# Fitting a minibinder to a TerB family protein

The surface covered by the starting binder is mostly helical, with exposed hydrophobic side chains bordered by acidic ones. It belongs to a TerB family tellurite resistance protein from a Myxococcales bacterium, possibly a single domain of it. The binder is an 89-residue helical miniprotein.

Target sequence: MQRDRLKASLKHLGINPDDYRVIKLLPLVYVAWADGKMEDVQAERIHALASRHFELSADGVHVLDGWLKQRPSKAYFKEGLHDLHLLSMAEDDMEVDFSELPQLLAYAEAIARTTASALDQPEAVDPSEREALEEIARELMIDSGESWAQLLEELGNDK

Starting binder: SEAEREREIHRRAQAGVIRLREEFTSPIENHLIYGFALILRDALRNPDREEAELRAKIESHYANPSPRRRELLRKELQILRNLYELRRQ

Co-folded model of the target and the binder:
Amino acid sequence: MQRDRLKASLKHLGINPDDYRVIKLLPLVYVAWADGKMEDVQAERIHALASRHFELSADGVHVLDGWLKQRPSKAYFKEGLHDLHLLSMAEDDMEVDFSELPQLLAYAEAIARTTASALDQPEAVDPSEREALEEIARELMIDSGESWAQLLEELGNDK
Amino acid sequence: SEAEREREIHRRAQAGVIRLREEFTSPIENHLIYGFALILRDALRNPDREEAELRAKIESHYANPSPRRRELLRKELQILRNLYELRRQ
């Protein structure tokens, strides 16, 4: 059953299944670590977004703090993003709505631009952070600025 | 020819996605079909991708699917299978 596998996966990531909401912050953490380091300004902004929008339990905040202190492995991130996807597709009691996912990507992009703003380049995003945003969008099956028309054209065009 | 086969593979991928969108019209169904279309684009861009890998990825998009979502999944997997049968020719 996908539900049992999801609960086991969350536990494997160190997340009590009752605290699954912290997984919504994983895209932001992934982007912040994309170049191998977490800047204090990015960590502070992730904390601010978490407290304002995600109402985490004390255990959830503890998990987030661990992510911000030490970079999770790539396998950890991939497993966690997949869990977020599964939570968004659940038909029962889960409180991650698939329509929420574009906003999570938008928050992650804001975190990427935090570094760019510090360099007086508000529209620039580091290539590693750009790649991370694209990976997140693919894993969560959301449009990262591409329209249905563009995607369909690409499928039909062998060039 | 090889060029004609590649063009036909692309045409079938696009047509398959269009037909799914015509049949499965809810917002969540459209979301699932978008994810499927992304996987097909990856397959078309990367001819070395194994069918089994892509099948597993498509299946991973579904969590405890209802009968209607299982039917969508089945049709997506059939489209993938048909594309790979043509690719092998």

All structures and outcomes here are computed, with nothing measured at the bench. Each round mutates the binder and compares it with the parent sequence, meaning the best design so far.

## Round 1: position 34

Phenylalanine in place of Tyr34 gives a binder predicted to be equivalent. Tyr34, in helix 2, lies against the target's Met141, Ile142, Asp143, Trp148 and Leu151. Phenylalanine keeps only Trp148 and Leu151, suggesting that the ring matters more than the hydroxyl in this pose. The parent sequence stays.

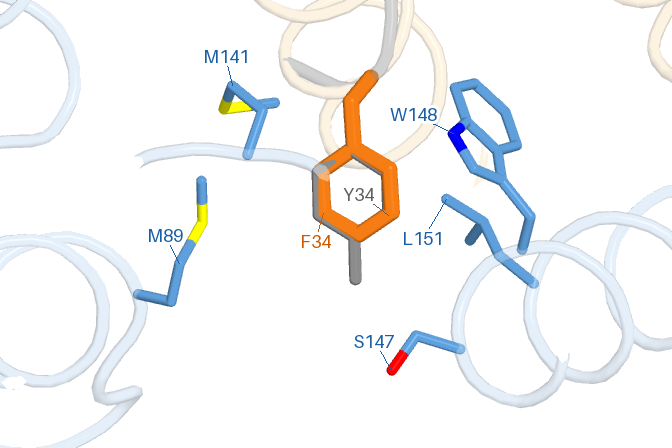
Phenylalanine (orange) in place of Tyr34 (gray, old binder overlaid on the new pose), with target Met141, Trp148 and Leu151 among the residues in blue. Throughout, dashed lines are the polar contacts of just the one model drawn; only those that persist from model to model count as bonds in the text.

## Round 2: position 69

Phenylalanine in place of Arg69 looks like a wash in the model. The helix 4 arginine forms a salt bridge with target Glu91 and a hydrogen bond to the backbone of target Met89. Phenylalanine finds no lasting partner, but the pose shifts and binder Asn30 gains a hydrogen bond to target Trp148, which may compensate. Arg69 stays.

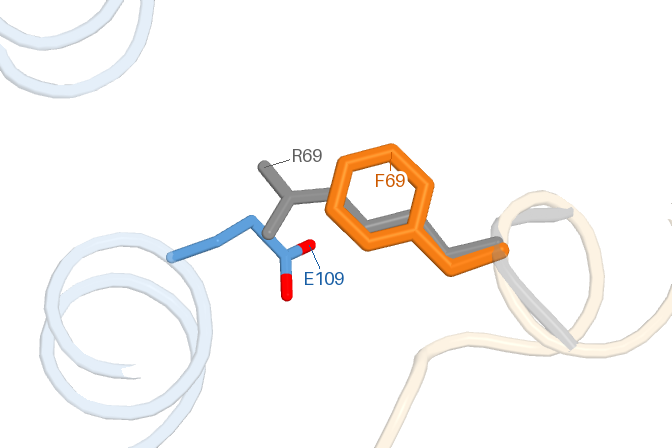
Phenylalanine in place of Arg69, overlaid in the new pose, with target Glu109.

## Round 3: positions 27, 34 and 41

With isoleucine in place of Pro27, tryptophan in place of Tyr34 and lysine in place of Arg41, the binder is predicted to bind far worse. In the parent sequence, Pro27 touches target Phe98, Tyr34 sits centrally, and Arg41 pairs with target Glu146 and Glu154. The variant has no reliable pose, so no single helix 2 mutation can be blamed. It is dropped.

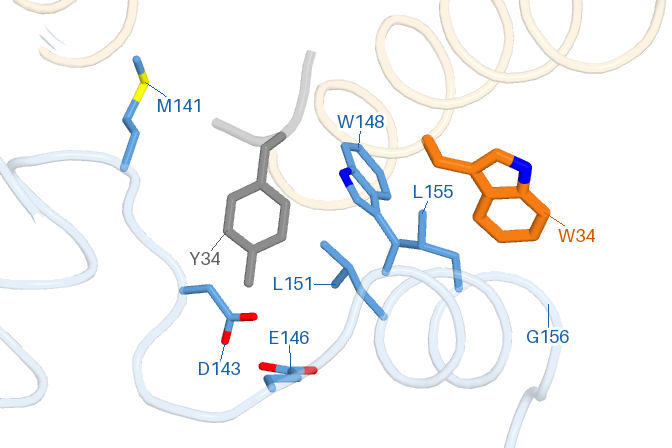
Tryptophan in place of Tyr34, laid onto the earlier pose, with target Met141, Trp148 and Leu151.

## Round 4: position 30

With methionine in place of Asn30, the modelled hold on the target is about unchanged. Asn30, in helix 2, rests against target Trp148, while methionine only grazes it. The greasier side chain apparently finds nothing extra to bury, and Asn30 stays.

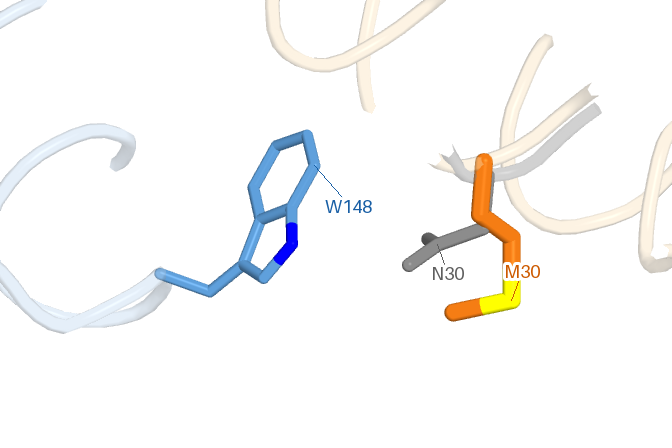
Methionine in place of Asn30, beside target Trp148.

## Round 5: position 64

The variant with aspartate in place of Asn64 is predicted to bind about as well as the parent sequence. This loop residue goes from brushing the target's N-terminus to brushing target Arg45. The pose shifts, trading contacts elsewhere with no apparent net benefit. The mutation is not kept.

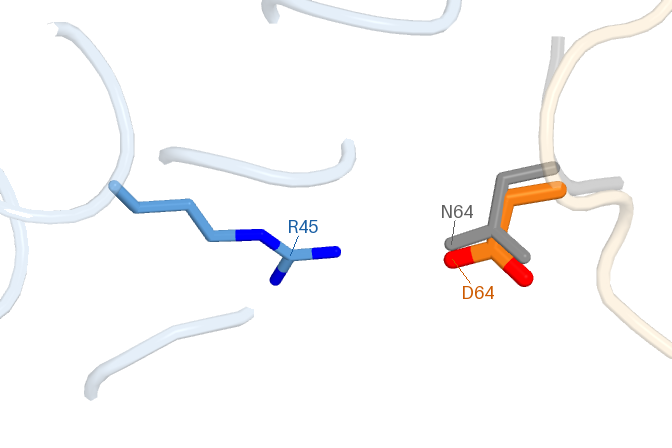
Aspartate in place of Asn64, overlaid in the new pose, with target Arg45.

## Round 6: positions 21, 31 and 44

Lysine in place of Arg21, isoleucine in place of His31 and valine in place of Leu44 are together predicted to be highly beneficial. Lys21 keeps the arginine's contact with target Trp148, while Val44 gives up target Leu155.

His31, in helix 2, lies against target Met89, Phe98 and Met141, hydrogen bonding to the Met141 backbone. In a shifted pose, Ile31 nestles among target Leu101, Pro102, Leu105, Ala137, Leu140 and Met141. Binder Pro27 and Ile28 also move onto the target helix carrying Ala137. A nonpolar side chain entering a nonpolar pocket is a plausible explanation, though no mutation is tested alone. This becomes the parent sequence.

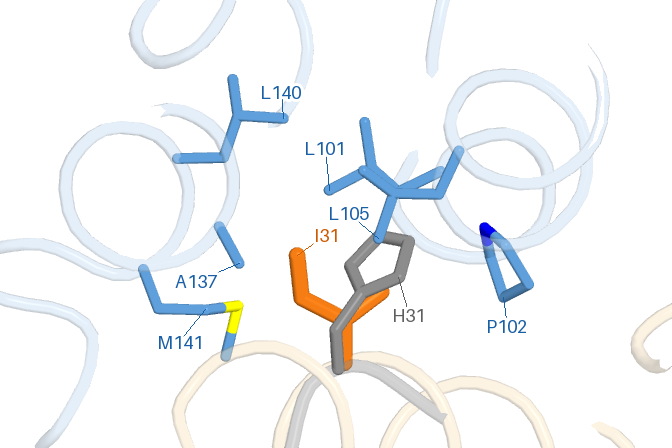
Isoleucine in place of His31, overlaid in the new pose, with target Leu101, Pro102, Leu105, Ala137, Leu140 and Met141.

## Round 7: positions 6, 30 and 31

Alanine in place of Glu6, proline in place of Asn30 and methionine in place of Ile31 give a predicted impairment. Position 6 hardly engages the target either way, and Met31 reaches the same pocket residues as isoleucine. Pro30 loses the hydrogen bond to target Trp148 and may strain helix 2, but its share of the loss is unknown. None is kept.

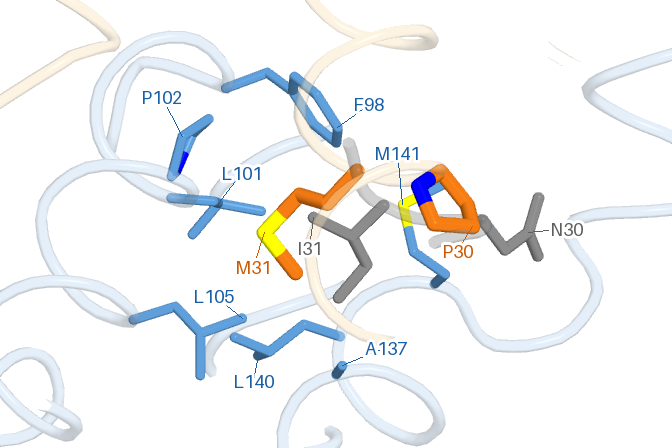
Methionine in place of Ile31 and proline in place of Asn30, with target Phe98, Leu105 and Met141.

## Round 8: position 27

Valine in place of Pro27 looks like a large downgrade in the model. Both residues touch target Ala137 and Arg138, so the local contacts do not explain it. However, binder Ile28 loses target Glu134 and Ala137, and binder Ile31 loses target Leu101. Proline's rigidity at the start of helix 2 may help seat these neighbours. Pro27 stays.

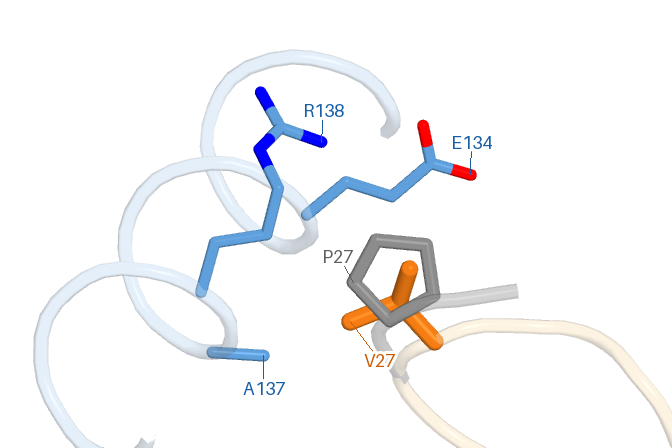
Valine in place of Pro27, with target Glu134, Ala137 and Arg138.

## Round 9: position 41

With tyrosine in place of Arg41, the binder is expected to bind better. The helix 2 arginine lies against target Leu151 and forms a salt bridge with target Glu154. Tyrosine touches both and adds target Leu155, although binder Arg45 also loses its salt bridge to Glu154. Covering these leucines with a ring seems worth more than the exposed charge pairs. This is the new parent sequence.

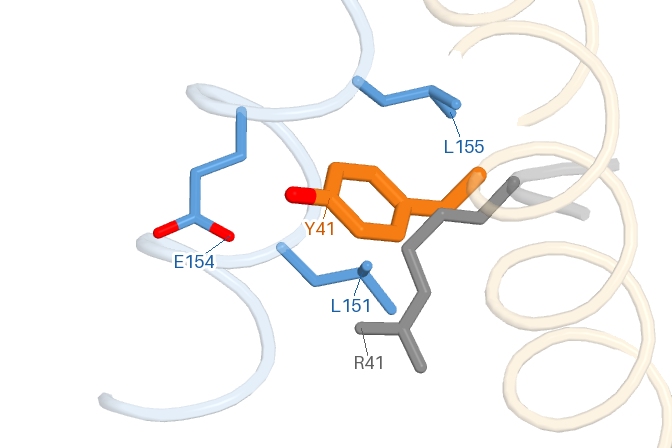
Tyrosine in place of Arg41, with target Leu151, Glu154 and Leu155.

## Round 10: position 26

With alanine in place of Ser26, the predicted hold loosens. Serine has no persistent target contact, and alanine only skims target Glu134. A serine just before a helix often caps it with its hydroxyl, so the cost may lie within the binder. Ser26 stays.

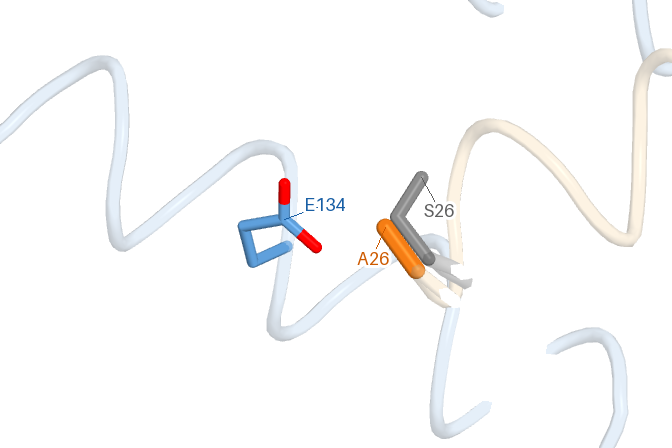
Alanine in place of Ser26, near target Glu134.

## Round 11: positions 14, 21 and 41

The variant with histidine in place of Gln14, glutamate in place of Lys21 and phenylalanine in place of Tyr41 is predicted to bind far worse. No dependable pose emerges. In the parent sequence, Gln14 hydrogen bonds to the backbone of target Leu152, Lys21 covers target Trp148 and Leu152, and Tyr41 covers target Leu151 and Leu155. Adding negative charge near an acidic helix could hurt, but the effects cannot be separated. The variant is dropped.

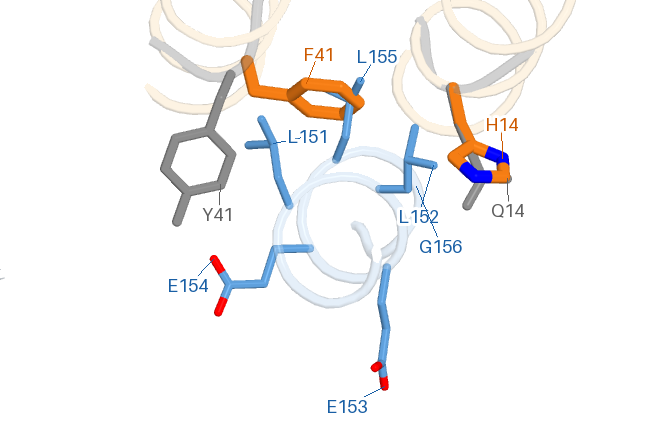
Histidine in place of Gln14 and phenylalanine in place of Tyr41, laid onto the earlier pose, with target Leu151 through Gly156.

## Round 12: positions 32, 37 and 45

Valine in place of Leu32, leucine in place of Ala37 and lysine in place of Arg45 are together predicted to be highly detrimental. Position 32 only grazes target Pro102 either way. Leu37 extends alanine's contact with target Leu151 to Trp148, Leu152 and Leu155, yet binder Asn30 loses its hydrogen bond to target Trp148. Lys45 loses arginine's hydrogen bonds to the target backbone at Glu154, Asn157 and Lys159. Crowding and lost bonds may both contribute. None is kept.

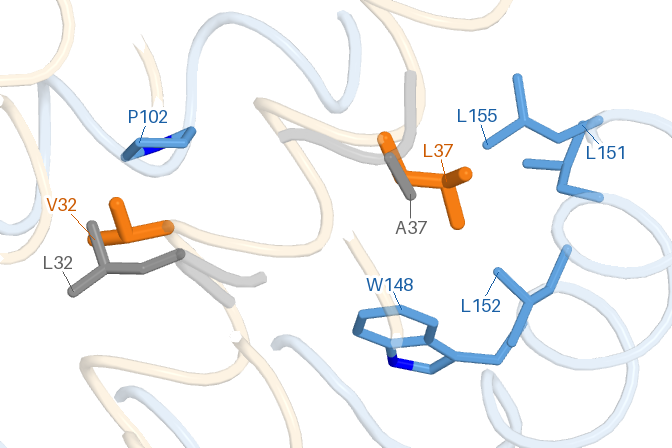
Leucine in place of Ala37 and valine in place of Leu32, with target Pro102, Trp148, Leu151, Leu152 and Leu155.

## Round 13: position 37

Serine in place of Ala37 gives a binder predicted to be impaired. Alanine rests on target Leu151, whereas serine hydrogen bonds to target Ser144 in a different pose. Taken with round 12, this suggests a spot suited to something both small and nonpolar. Ala37 stays.

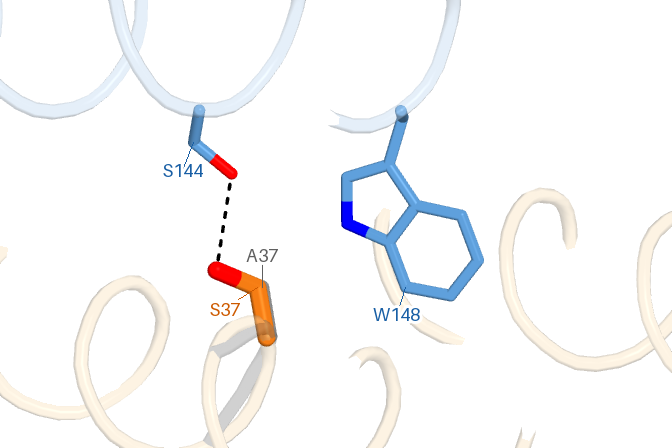
Serine in place of Ala37, overlaid in the new pose, with target Ser144 and Trp148.

## Round 14: positions 13, 30 and 31

Tryptophan in place of Ala13, tryptophan in place of Asn30 and alanine in place of Ile31 look like a large downgrade in the model. No trustworthy pose results. The mutations put bulk where Ala13 meets target Leu155 and Asn30 bonds to target Trp148, while shrinking the side chain that fills the pocket. Any of these could be responsible, and all are dropped.

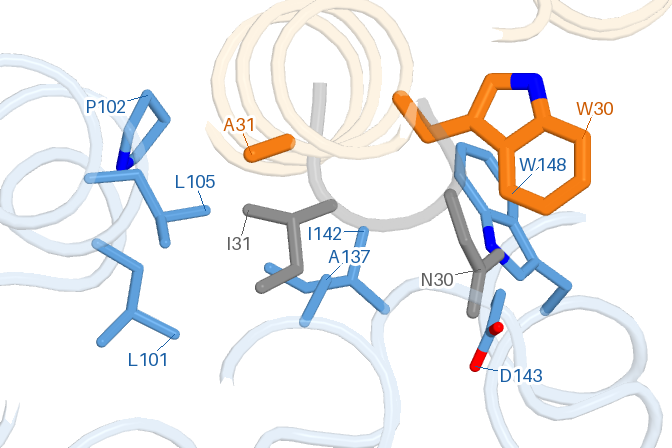
Alanine in place of Ile31 and tryptophan in place of Asn30, with target Leu101, Leu105, Ala137 and Trp148.

## Round 15: position 70

With valine in place of Arg70, the binder is predicted to bind worse. Neither residue keeps up a target contact, so the interface offers no explanation. Valine's low helix propensity might unsettle helix 4. Arg70 stays.

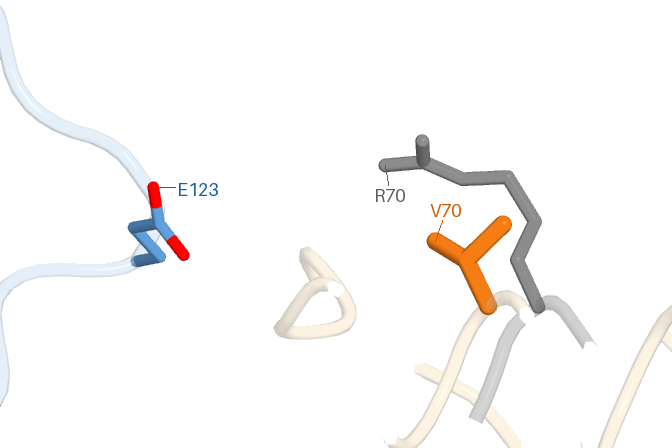
Valine in place of Arg70, with target Glu123.

## What this target wants

The best design comes from round 9 and is predicted to bind far better than the start, with a confidently modelled interface. It carries Lys21, Ile31, Tyr41 and Val44.

Final binder: SEAEREREIHRRAQAGVIRLKEEFTSPIENILIYGFALILYDAVRNPDREEAELRAKIESHYANPSPRRRELLRKELQILRNLYELRRQ

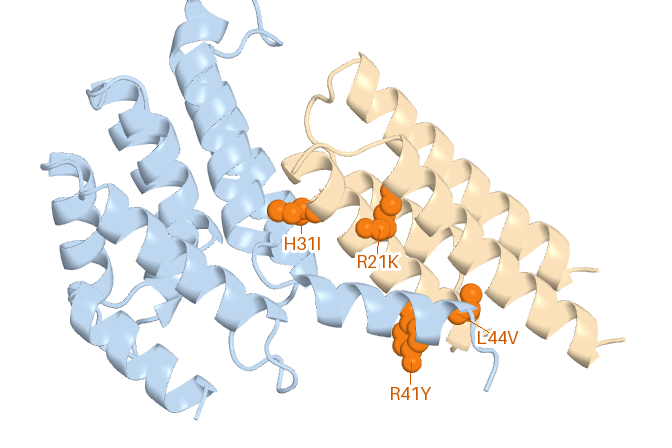
The final complex, with the target pale blue, the binder pale orange and the mutated side chains as orange spheres.

The predictions favor covering two hydrophobic areas. One is the pocket around target Pro102, Leu105, Ala137, Leu140 and Met141, filled by the binder's aliphatic Ile31. The other is the helix face bearing target Trp148, Leu151, Leu152 and Leu155. It is covered by binder Val17 and Lys21, aromatic rings at 34 and 41, and a small, nonpolar Ala37.

Around these areas, the favored design has binder Gln14 and Arg45 hydrogen bonding to the target backbone, and Asn30 to target Trp148. Ser26 and Pro27 appear worth preserving at the start of helix 2.

The predictions disfavor serine at binder position 37, alanine at 26, and valine at 27 or 70. Extra bulk at 13, 30, 34 or 37 is suspect, though it is only tested alongside other mutations, apart from the neutral methionine at 30.